# Designing a nanobody against a mite calponin-homology domain

Our target is a calponin-homology (CH) domain-containing protein from Acari, possibly just one domain of it.

Target sequence: MPLNVAEAKAMLLRWAKAKTQEYDNVNIENFSSSWNDGLAFCALIHHHLPDAFDYATLDPANKKENFDLAFITAEQRLGVTPLLATEDMLLTDKPDWKCVFTYVQSLYHKLIAIEPK

Starting nanobody, numbered sequentially along the chain: EVQLVESGGGLVQPGGSLRLSCAASGFTFRIAFMYWVRQAPGKGLEWVSEIVPLYGYTKYPQSVRGRFTISRDNAKNTLYLQMNSLRPEDTAVYYCAKDVRSKSEDDDPDDFAVRGQGTLVTVSS

Computed backbone of the complex, before any changes:
Amino acid sequence: MPLNVAEAKAMLLRWAKAKTQEYDNVNIENFSSSWNDGLAFCALIHHHLPDAFDYATLDPANKKENFDLAFITAEQRLGVTPLLATEDMLLTDKPDWKCVFTYVQSLYHKLIAIEPK
Amino acid sequence: EVQLVESGGGLVQPGGSLRLSCAASGFTFRIAFMYWVRQAPGKGLEWVSEIVPLYGYTKYPQSVRGRFTISRDNAKNTLYLQMNSLRPEDTAVYYCAKDVRSKSEDDDPDDFAVRGQGTLVTVSS
């Protein structure tokens, strides 16, 4: 476990970027605008659960659908509490990084448990 | 509306301990970054601790590291600061704060507009 907030942010960002590097339309650089179309969440989940949905059919323009898919899938398949509301994410292209970071932390804790060694 | 109410301050001798509490309402506490800040007489606000939500990672400036411990109880919507080995320079009004800025992700917090009315800690012989 990282010792402090800055180390936790850096580790989590590196992890999320590494787990989504093969997704052409996802480029995670921060905990704000990189997540504003929902595909980063979908890609992160799909990387770990490739049978959960068909990522190839997703469109960055369908933001509401992407957020709903990610949050519902994470709750149903992983037990991740839906801390982010789709309607709040749709209000801005630059969501509050603290809220996104908090949610991605909760994803990390569930997803790391199912990663291969 | 957002409300933050600090308590637990008082007069204590150097080397003593105090535990501050902050009752929070009007927002989703369990997912909020929470802070303690202090203002010594005639000085500006100084950040003294940060706790992230869910997994509880903490951050402290060097001036209090090893002596102060921030914690939270999400079931009670309450933030705490355990202050040990208190020194006269710790004398200040202590505030519970919530960071509201969507700024760069890489710096220490510096906007504490959302804070309570404070609780006075006096460390004196």
């Amino acid at each position: 476990m990282p010792l402090n907030v800055a180390e936790a942010k850096a580790m989590l960002l590196r992890w999320a970027k590494a787990k989504t590097q093969e997704y052409d339309n996802v480029n995670i650089e921060n905990f704000s605008s990189s997540w504003n179309d929902g595909l980063a969440f979908c890609a992160l989940i799909h990387h770990h659960l490739p049978d959960a949905f068909d990522y190839a059919t997703l469109d960055p323009a369908n933001k509401k659908e992407n957020f709903d898919l990610a949050f519902i899938t994470a709750e149903q398949r992983l037990g991740v509490t839906p801390l982010l509301a789709t309607e709040d994410m749709l209000l801005t292209d630059k969501p509050d990084w603290k809220c996104v970071f908090t949610y991605v932390q909760s994803l990390y804790h569930k997803l790391i448990a199912i990663e291969p060694k | 509306e957002v409300q933050l109410v600090e308590s637990g301050g008082g007069l204590v001798q150097p080397g003593g301990s105090l535990r501050l509490s902050c009752a929070a309402s009007g927002f989703t506490f369990r997912i909020a970054f929470m802070y303690w800040v202090r203002q010594a007489p005639g000085k500006g606000l100084e950040w003294v601790s940060e706790i992230v939500p869910l997994y509880g990672y903490t951050k402290y400036p060097q001036s209090v590291r090893g002596r102060f411990t921030i914690s939270r109880d999400n079931a009670k919507n309450t933030l705490y600061l355990q202050m040990n080995s208190l020194r006269p320079e710790d004398t200040a009004v202590y505030y519970c704060a919530k960071d509201v800025r969507s700024k760069s992700e890489d710096d220490d917090p510096d906007d504490f507009a959302v804070r309570g009315q404070g609780t006075l800690v006096t460390v004196s012989s």

The structures and binding effects here are model predictions, and experiments might show something different.

## CDR2 and CDR3

Our first candidate carries Thr58→Trp in the nanobody's CDR2, and it is expected to be a weaker binder than the starting design. A small polar side chain becomes a bulky aromatic one, but neither version can be placed reliably on the target, so we have no contacts to explain the result.

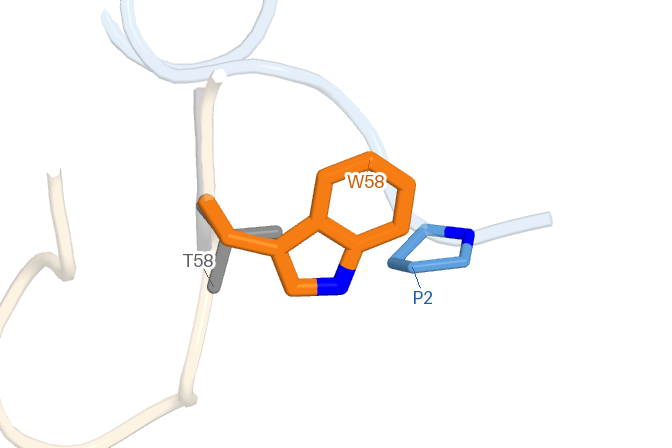
Thr58→Trp near target Pro2, with the old side chain in gray, the new one in orange and the target in blue. The close-ups each come from a single predicted structure, whose polar contacts are dashed; a bond that most other predictions lack is treated as absent in the text.

Next comes Glu50→Arg, a charge reversal in CDR2, which is also expected to give a weaker binder. Its placement is again uncertain, and we keep the starting design.

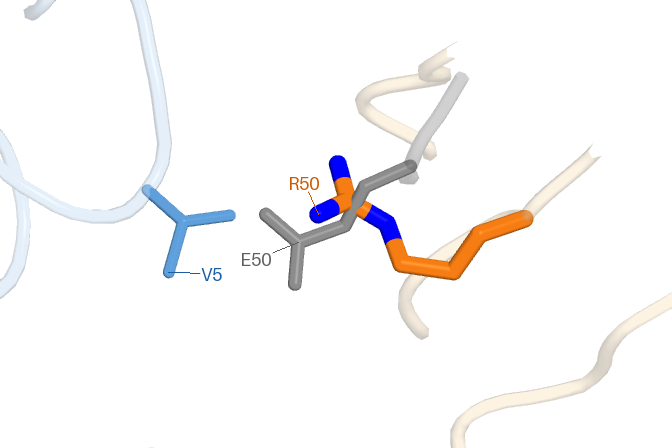
Glu50→Arg with target Val5.

With Val52→Pro/Arg101→Ser/Lys103→Thr, we again expect a weaker binder than the start. The mutations put a rigid proline into CDR2 and take positive charge out of CDR3. Without a dependable complex, we cannot say which change matters.

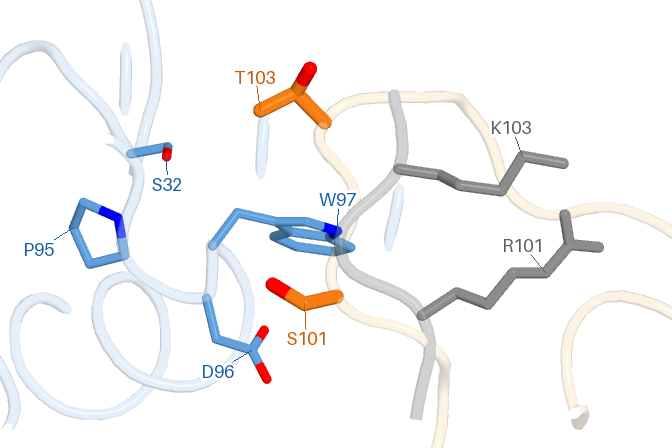
Arg101→Ser/Lys103→Thr with target Ser32, Pro95, Asp96 and Trp97.

Now take Asp99→Ser/Arg101→Pro, both in CDR3. This candidate is expected to be a stronger binder, and it becomes the best design so far. We also get a complex we can read: the nanobody's Ser99 rests against target Lys98, while its Pro101 grazes target Asp96. Proline may steady the loop in a shape that fits here, but the mutations arrive together, so neither gets the credit alone.

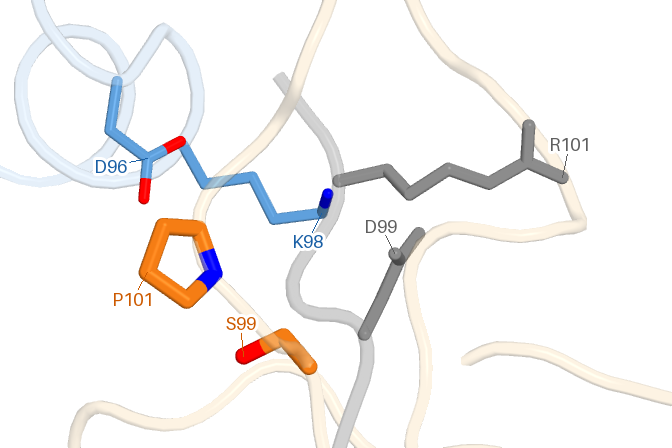
Asp99→Ser/Arg101→Pro with target Asp96 and Lys98.

## The target's N-terminus and the region around Trp97

Building on that design, Tyr57→Gln in CDR2 is expected to make a much stronger binder, and we carry it forward. The tyrosine lies against target Leu3, Val5 and Ala8. Glutamine keeps those contacts, adds target Asn4 and forms a hydrogen bond to target Gln105. Its slim, flexible side chain seems to suit a spot that offers both nonpolar surface and a polar partner.

Elsewhere, the nanobody's Tyr55 now meets target Ser106. Its Thr58 makes a backbone-to-backbone hydrogen bond with target Leu3, and its Val100 gains a backbone hydrogen bond to target Lys98.

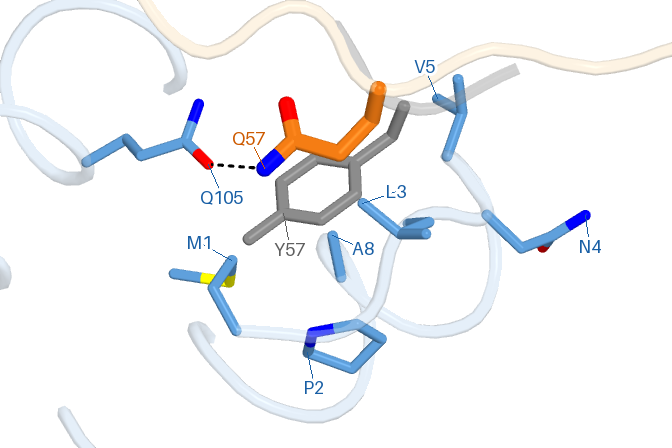
Tyr57→Gln with target Leu3, Asn4, Val5, Ala8 and Gln105.

Add Val52→Thr/Tyr55→Phe/Lys103→Ser, and we expect a stronger binder again, making this the best design so far. In CDR2, Thr52 sits against target Val5, as valine does. Phe55, without tyrosine's hydroxyl, stays on target Gln105 and His109 but leaves Ser106. In CDR3, Lys103 has no lasting partner, whereas Ser103 contacts target Lys94, so removing a like charge may help.

The nanobody's Pro101 also settles onto target Asp96, and its Ser102 and Ser104 gain backbone hydrogen bonds to target Trp97. In exchange, its Pro53 leaves target Thr102, and its Glu105 loses a hydrogen bond to target Asn30 and a contact with Ser32. We can credit only the set as a whole.

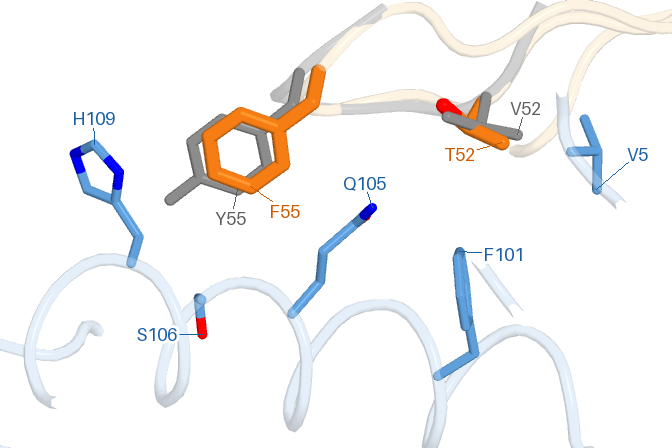
Val52→Thr/Tyr55→Phe with target Val5, Phe101, Gln105, Ser106 and His109.

## CDR1 and the other loops

The candidate with Tyr35→Phe/Thr58→Glu is expected to be a much weaker binder. In the best design so far, CDR1's Tyr35 only brushes target Lys98, and CDR2's Thr58 now pairs its backbone with that of target Val5. After the mutations, the nanobody has no reliable placement. The lost hydroxyl at 35 could be responsible, or glutamate at 58 could disturb the backbone pairing.

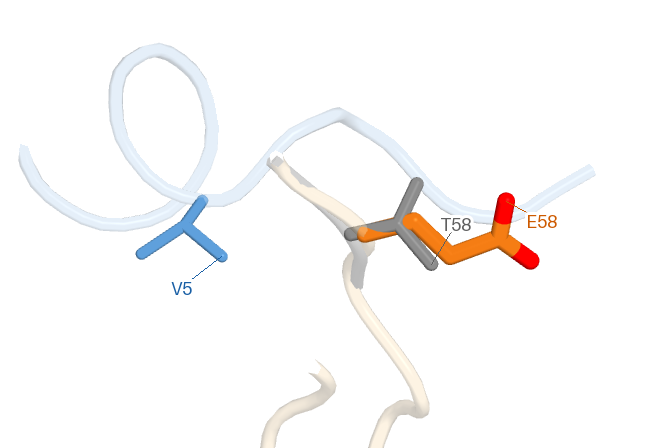
Thr58→Glu with target Val5, overlaid on the earlier design's pose.

For Tyr35→Lys/Ser103→Leu, the expectation is likewise a much weaker binder. Neither new side chain holds on to the target, so the light touch on target Lys98 and the contact with Lys94 disappear. The nanobody's Glu50 also leaves target Val5, its Ser102 loses the backbone bond with target Trp97, and its Glu105 stops packing against target Lys9. A positive charge near target Lys98 or a greasy side chain near Lys94 might each be a poor match.

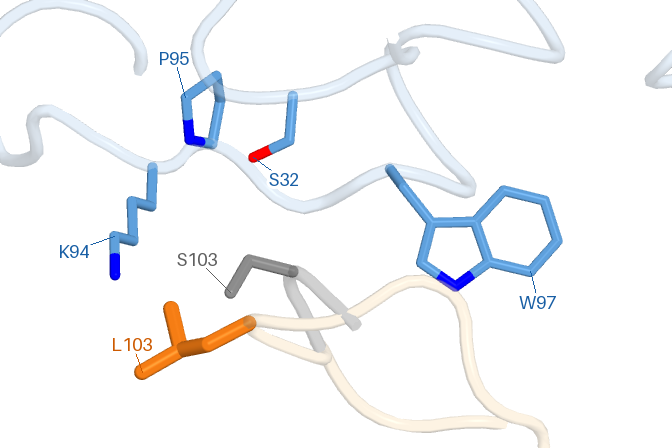
Ser103→Leu with target Ser32, Lys94, Pro95 and Trp97.

## Along the target's first helix

Gln57→Tyr/Ser103→Thr/Asp108→Thr is expected to produce a much weaker binder than the best design so far. The restored tyrosine gives up target Asn4 and the hydrogen bond to Gln105. In CDR3, Thr103 only skims target Lys94, and position 108 has no steady partner either way.

The nanobody's Ile31, Pro53 and Glu105 gain interactions with target Leu83, Thr102 and Asn30, respectively. However, its Val100 loses the bond to target Lys98, and its Pro101 and Ser102 lose their hold on target Asp96. This fits the earlier benefit of glutamine at 57, though the other mutations may contribute.

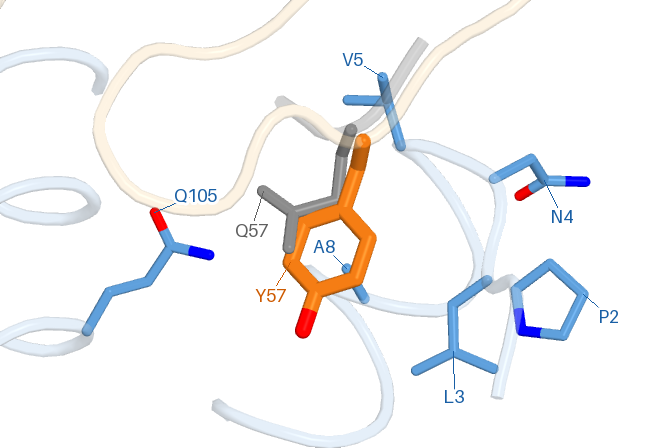
Gln57→Tyr with target Leu3, Asn4, Val5, Ala8 and Gln105.

With Glu50→Tyr alone, we expect a binder of about the same strength, so glutamate stays. Either side chain lies against target Val5. The nanobody's Asp107 gains a salt bridge to target Lys9, but its Thr52 and Pro101 come away from target Val5 and Asp96, and its Ser102 loses the backbone bond with target Trp97. The gain and the losses may roughly cancel.

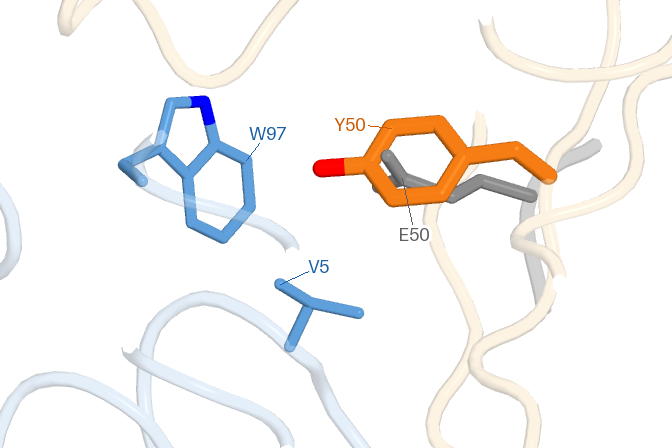
Glu50→Tyr with target Val5 and Trp97.

Our next candidate, Glu50→Arg/Thr52→Ile/Glu105→Asp, is expected to be a much weaker binder. It yields no trustworthy complex, so consider what the old residues do. Glu50 and Thr52 both touch target Val5. Glu105, in CDR3, nestles against target Lys9, Asn30, Phe31 and Trp97, with a salt bridge and a backbone hydrogen bond to Lys9 and a hydrogen bond to the backbone of Phe31. Aspartate keeps the charge but may be too short for that network. The larger residues at 50 and 52 might also crowd target Val5.

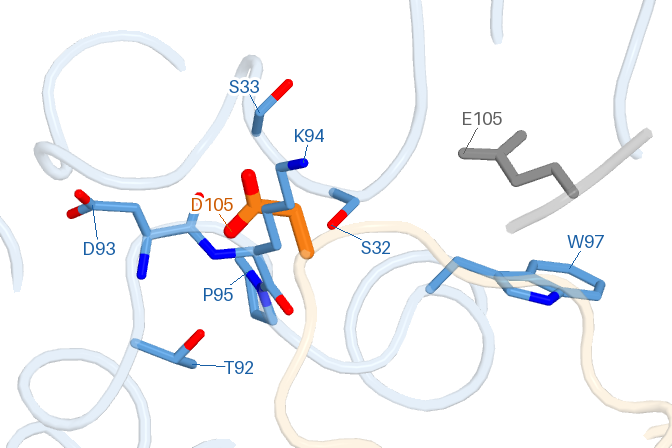
Glu105→Asp with target Ser32, Ser33, Lys94 and Trp97, overlaid on the earlier design's pose.

## From target Asp96 to His109

Phe55→Val/Ser99→Lys/Ser102→Thr leaves us expecting a much weaker binder. Beforehand, the nanobody's Phe55 covers target Gln105 and His109, its Ser99 meets target Lys98, and its Ser102 makes backbone hydrogen bonds with target Asp96 and Trp97. Afterward, the placement is uncertain. Valine offers less surface, lysine may repel target Lys98, and threonine may strain the loop, but we cannot separate these effects.

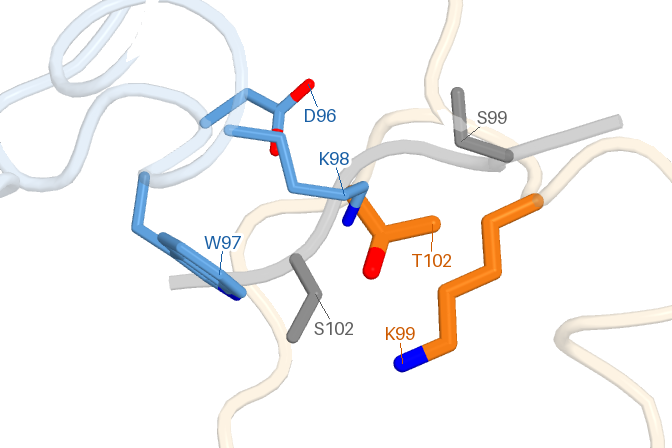
Ser99→Lys/Ser102→Thr with target Asp96, Trp97 and Lys98, overlaid on the earlier design's pose.

Within CDR2, Phe55→Gln/Gln57→Thr/Thr58→Asn is also expected to give a much weaker binder. No convincing complex emerges. The ring against target Gln105 and His109 is gone, and threonine at 57 is probably too short to bond with Gln105. The change at 58 may also unsettle the backbone pairing with target Val5.

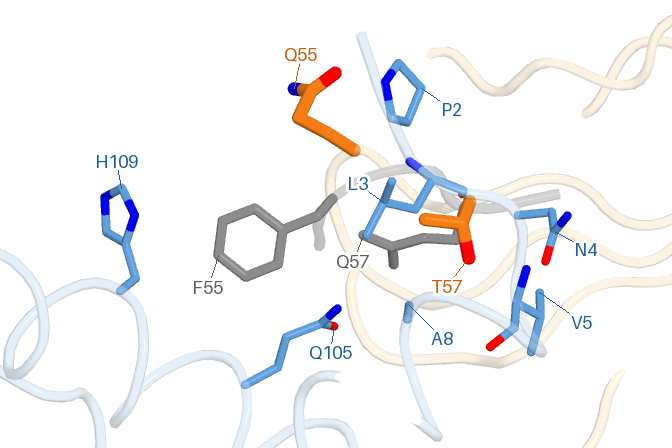
Phe55→Gln/Gln57→Thr with target Leu3, Asn4, Val5, Gln105 and His109, overlaid on the earlier design's pose.

From Phe33→Leu/Leu54→Arg/Phe55→Tyr, we expect a much weaker binder as well. In the best design so far, CDR1's Phe33 sits among target Trp97, Lys98 and Phe101, while CDR2's Leu54 rests on target Thr102 and its Phe55 on target Gln105 and His109. The mutant cannot be positioned with confidence. Tyrosine at 55 fits in earlier complexes, so suspicion falls more on the lost ring at 33 or the new charge at 54.

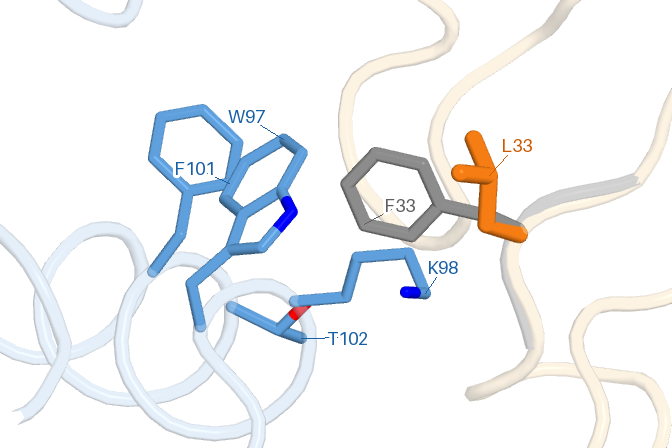
Phe33→Leu with target Trp97, Lys98, Phe101 and Thr102, overlaid on the earlier design's pose.

## Beside target Val5

The single mutation Thr52→Ser in CDR2 is expected to make a much weaker binder. Threonine touches target Val5, and with just its methyl group removed, the nanobody has no dependable placement. Valine makes the same contact in earlier designs, which suggests that a small branched shape matters more here than the hydroxyl.

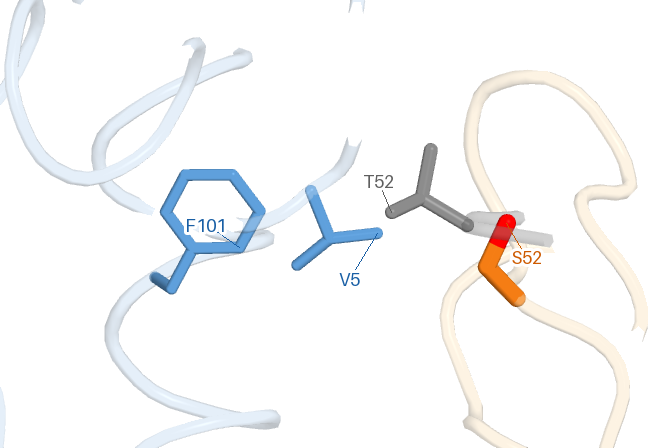
Thr52→Ser with target Val5 and Phe101.

## The whole interface

The best design overall carries Val52→Thr/Tyr55→Phe/Tyr57→Gln/Asp99→Ser/Arg101→Pro/Lys103→Ser. It is expected to be a much stronger binder than the start, and its interface is predicted with confidence.

Final sequence: EVQLVESGGGLVQPGGSLRLSCAASGFTFRIAFMYWVRQAPGKGLEWVSEITPLFGQTKYPQSVRGRFTISRDNAKNTLYLQMNSLRPEDTAVYYCAKSVPSSSEDDDPDDFAVRGQGTLVTVSS

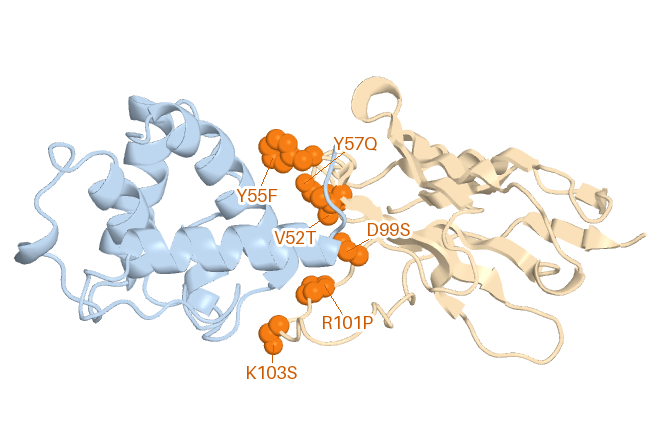
The final complex, with the target in pale blue, the nanobody in pale orange and the side chains that differ from the start as orange spheres.

So what does this target want? In the nanobody's CDR2, the predictions favor glutamine at 57, linking the target's N-terminus to its Gln105, and a small branched residue at 52 against target Val5. Single mutations support both preferences, while position 50 accepts either glutamate or tyrosine.

The other preferences rest on contacts and combined mutations, so they are less certain. The predictions favor aromatic rings at nanobody positions 33 and 55 and leucine at 54, lying along the target helix from Trp97 to His109, with threonine kept at 58 for backbone pairing. In CDR3, they favor serines at 99, 102 and 103 and proline at 101, with the loop's backbone close to target Asp96, Trp97 and Lys98. They also favor glutamate at 105, reaching target Lys9 and Phe31.

They argue against tyrosine at 57 and serine at 52. More tentatively, they discourage positive charge facing target Lys94 or Lys98, and extra bulk where CDR3 runs close to the target.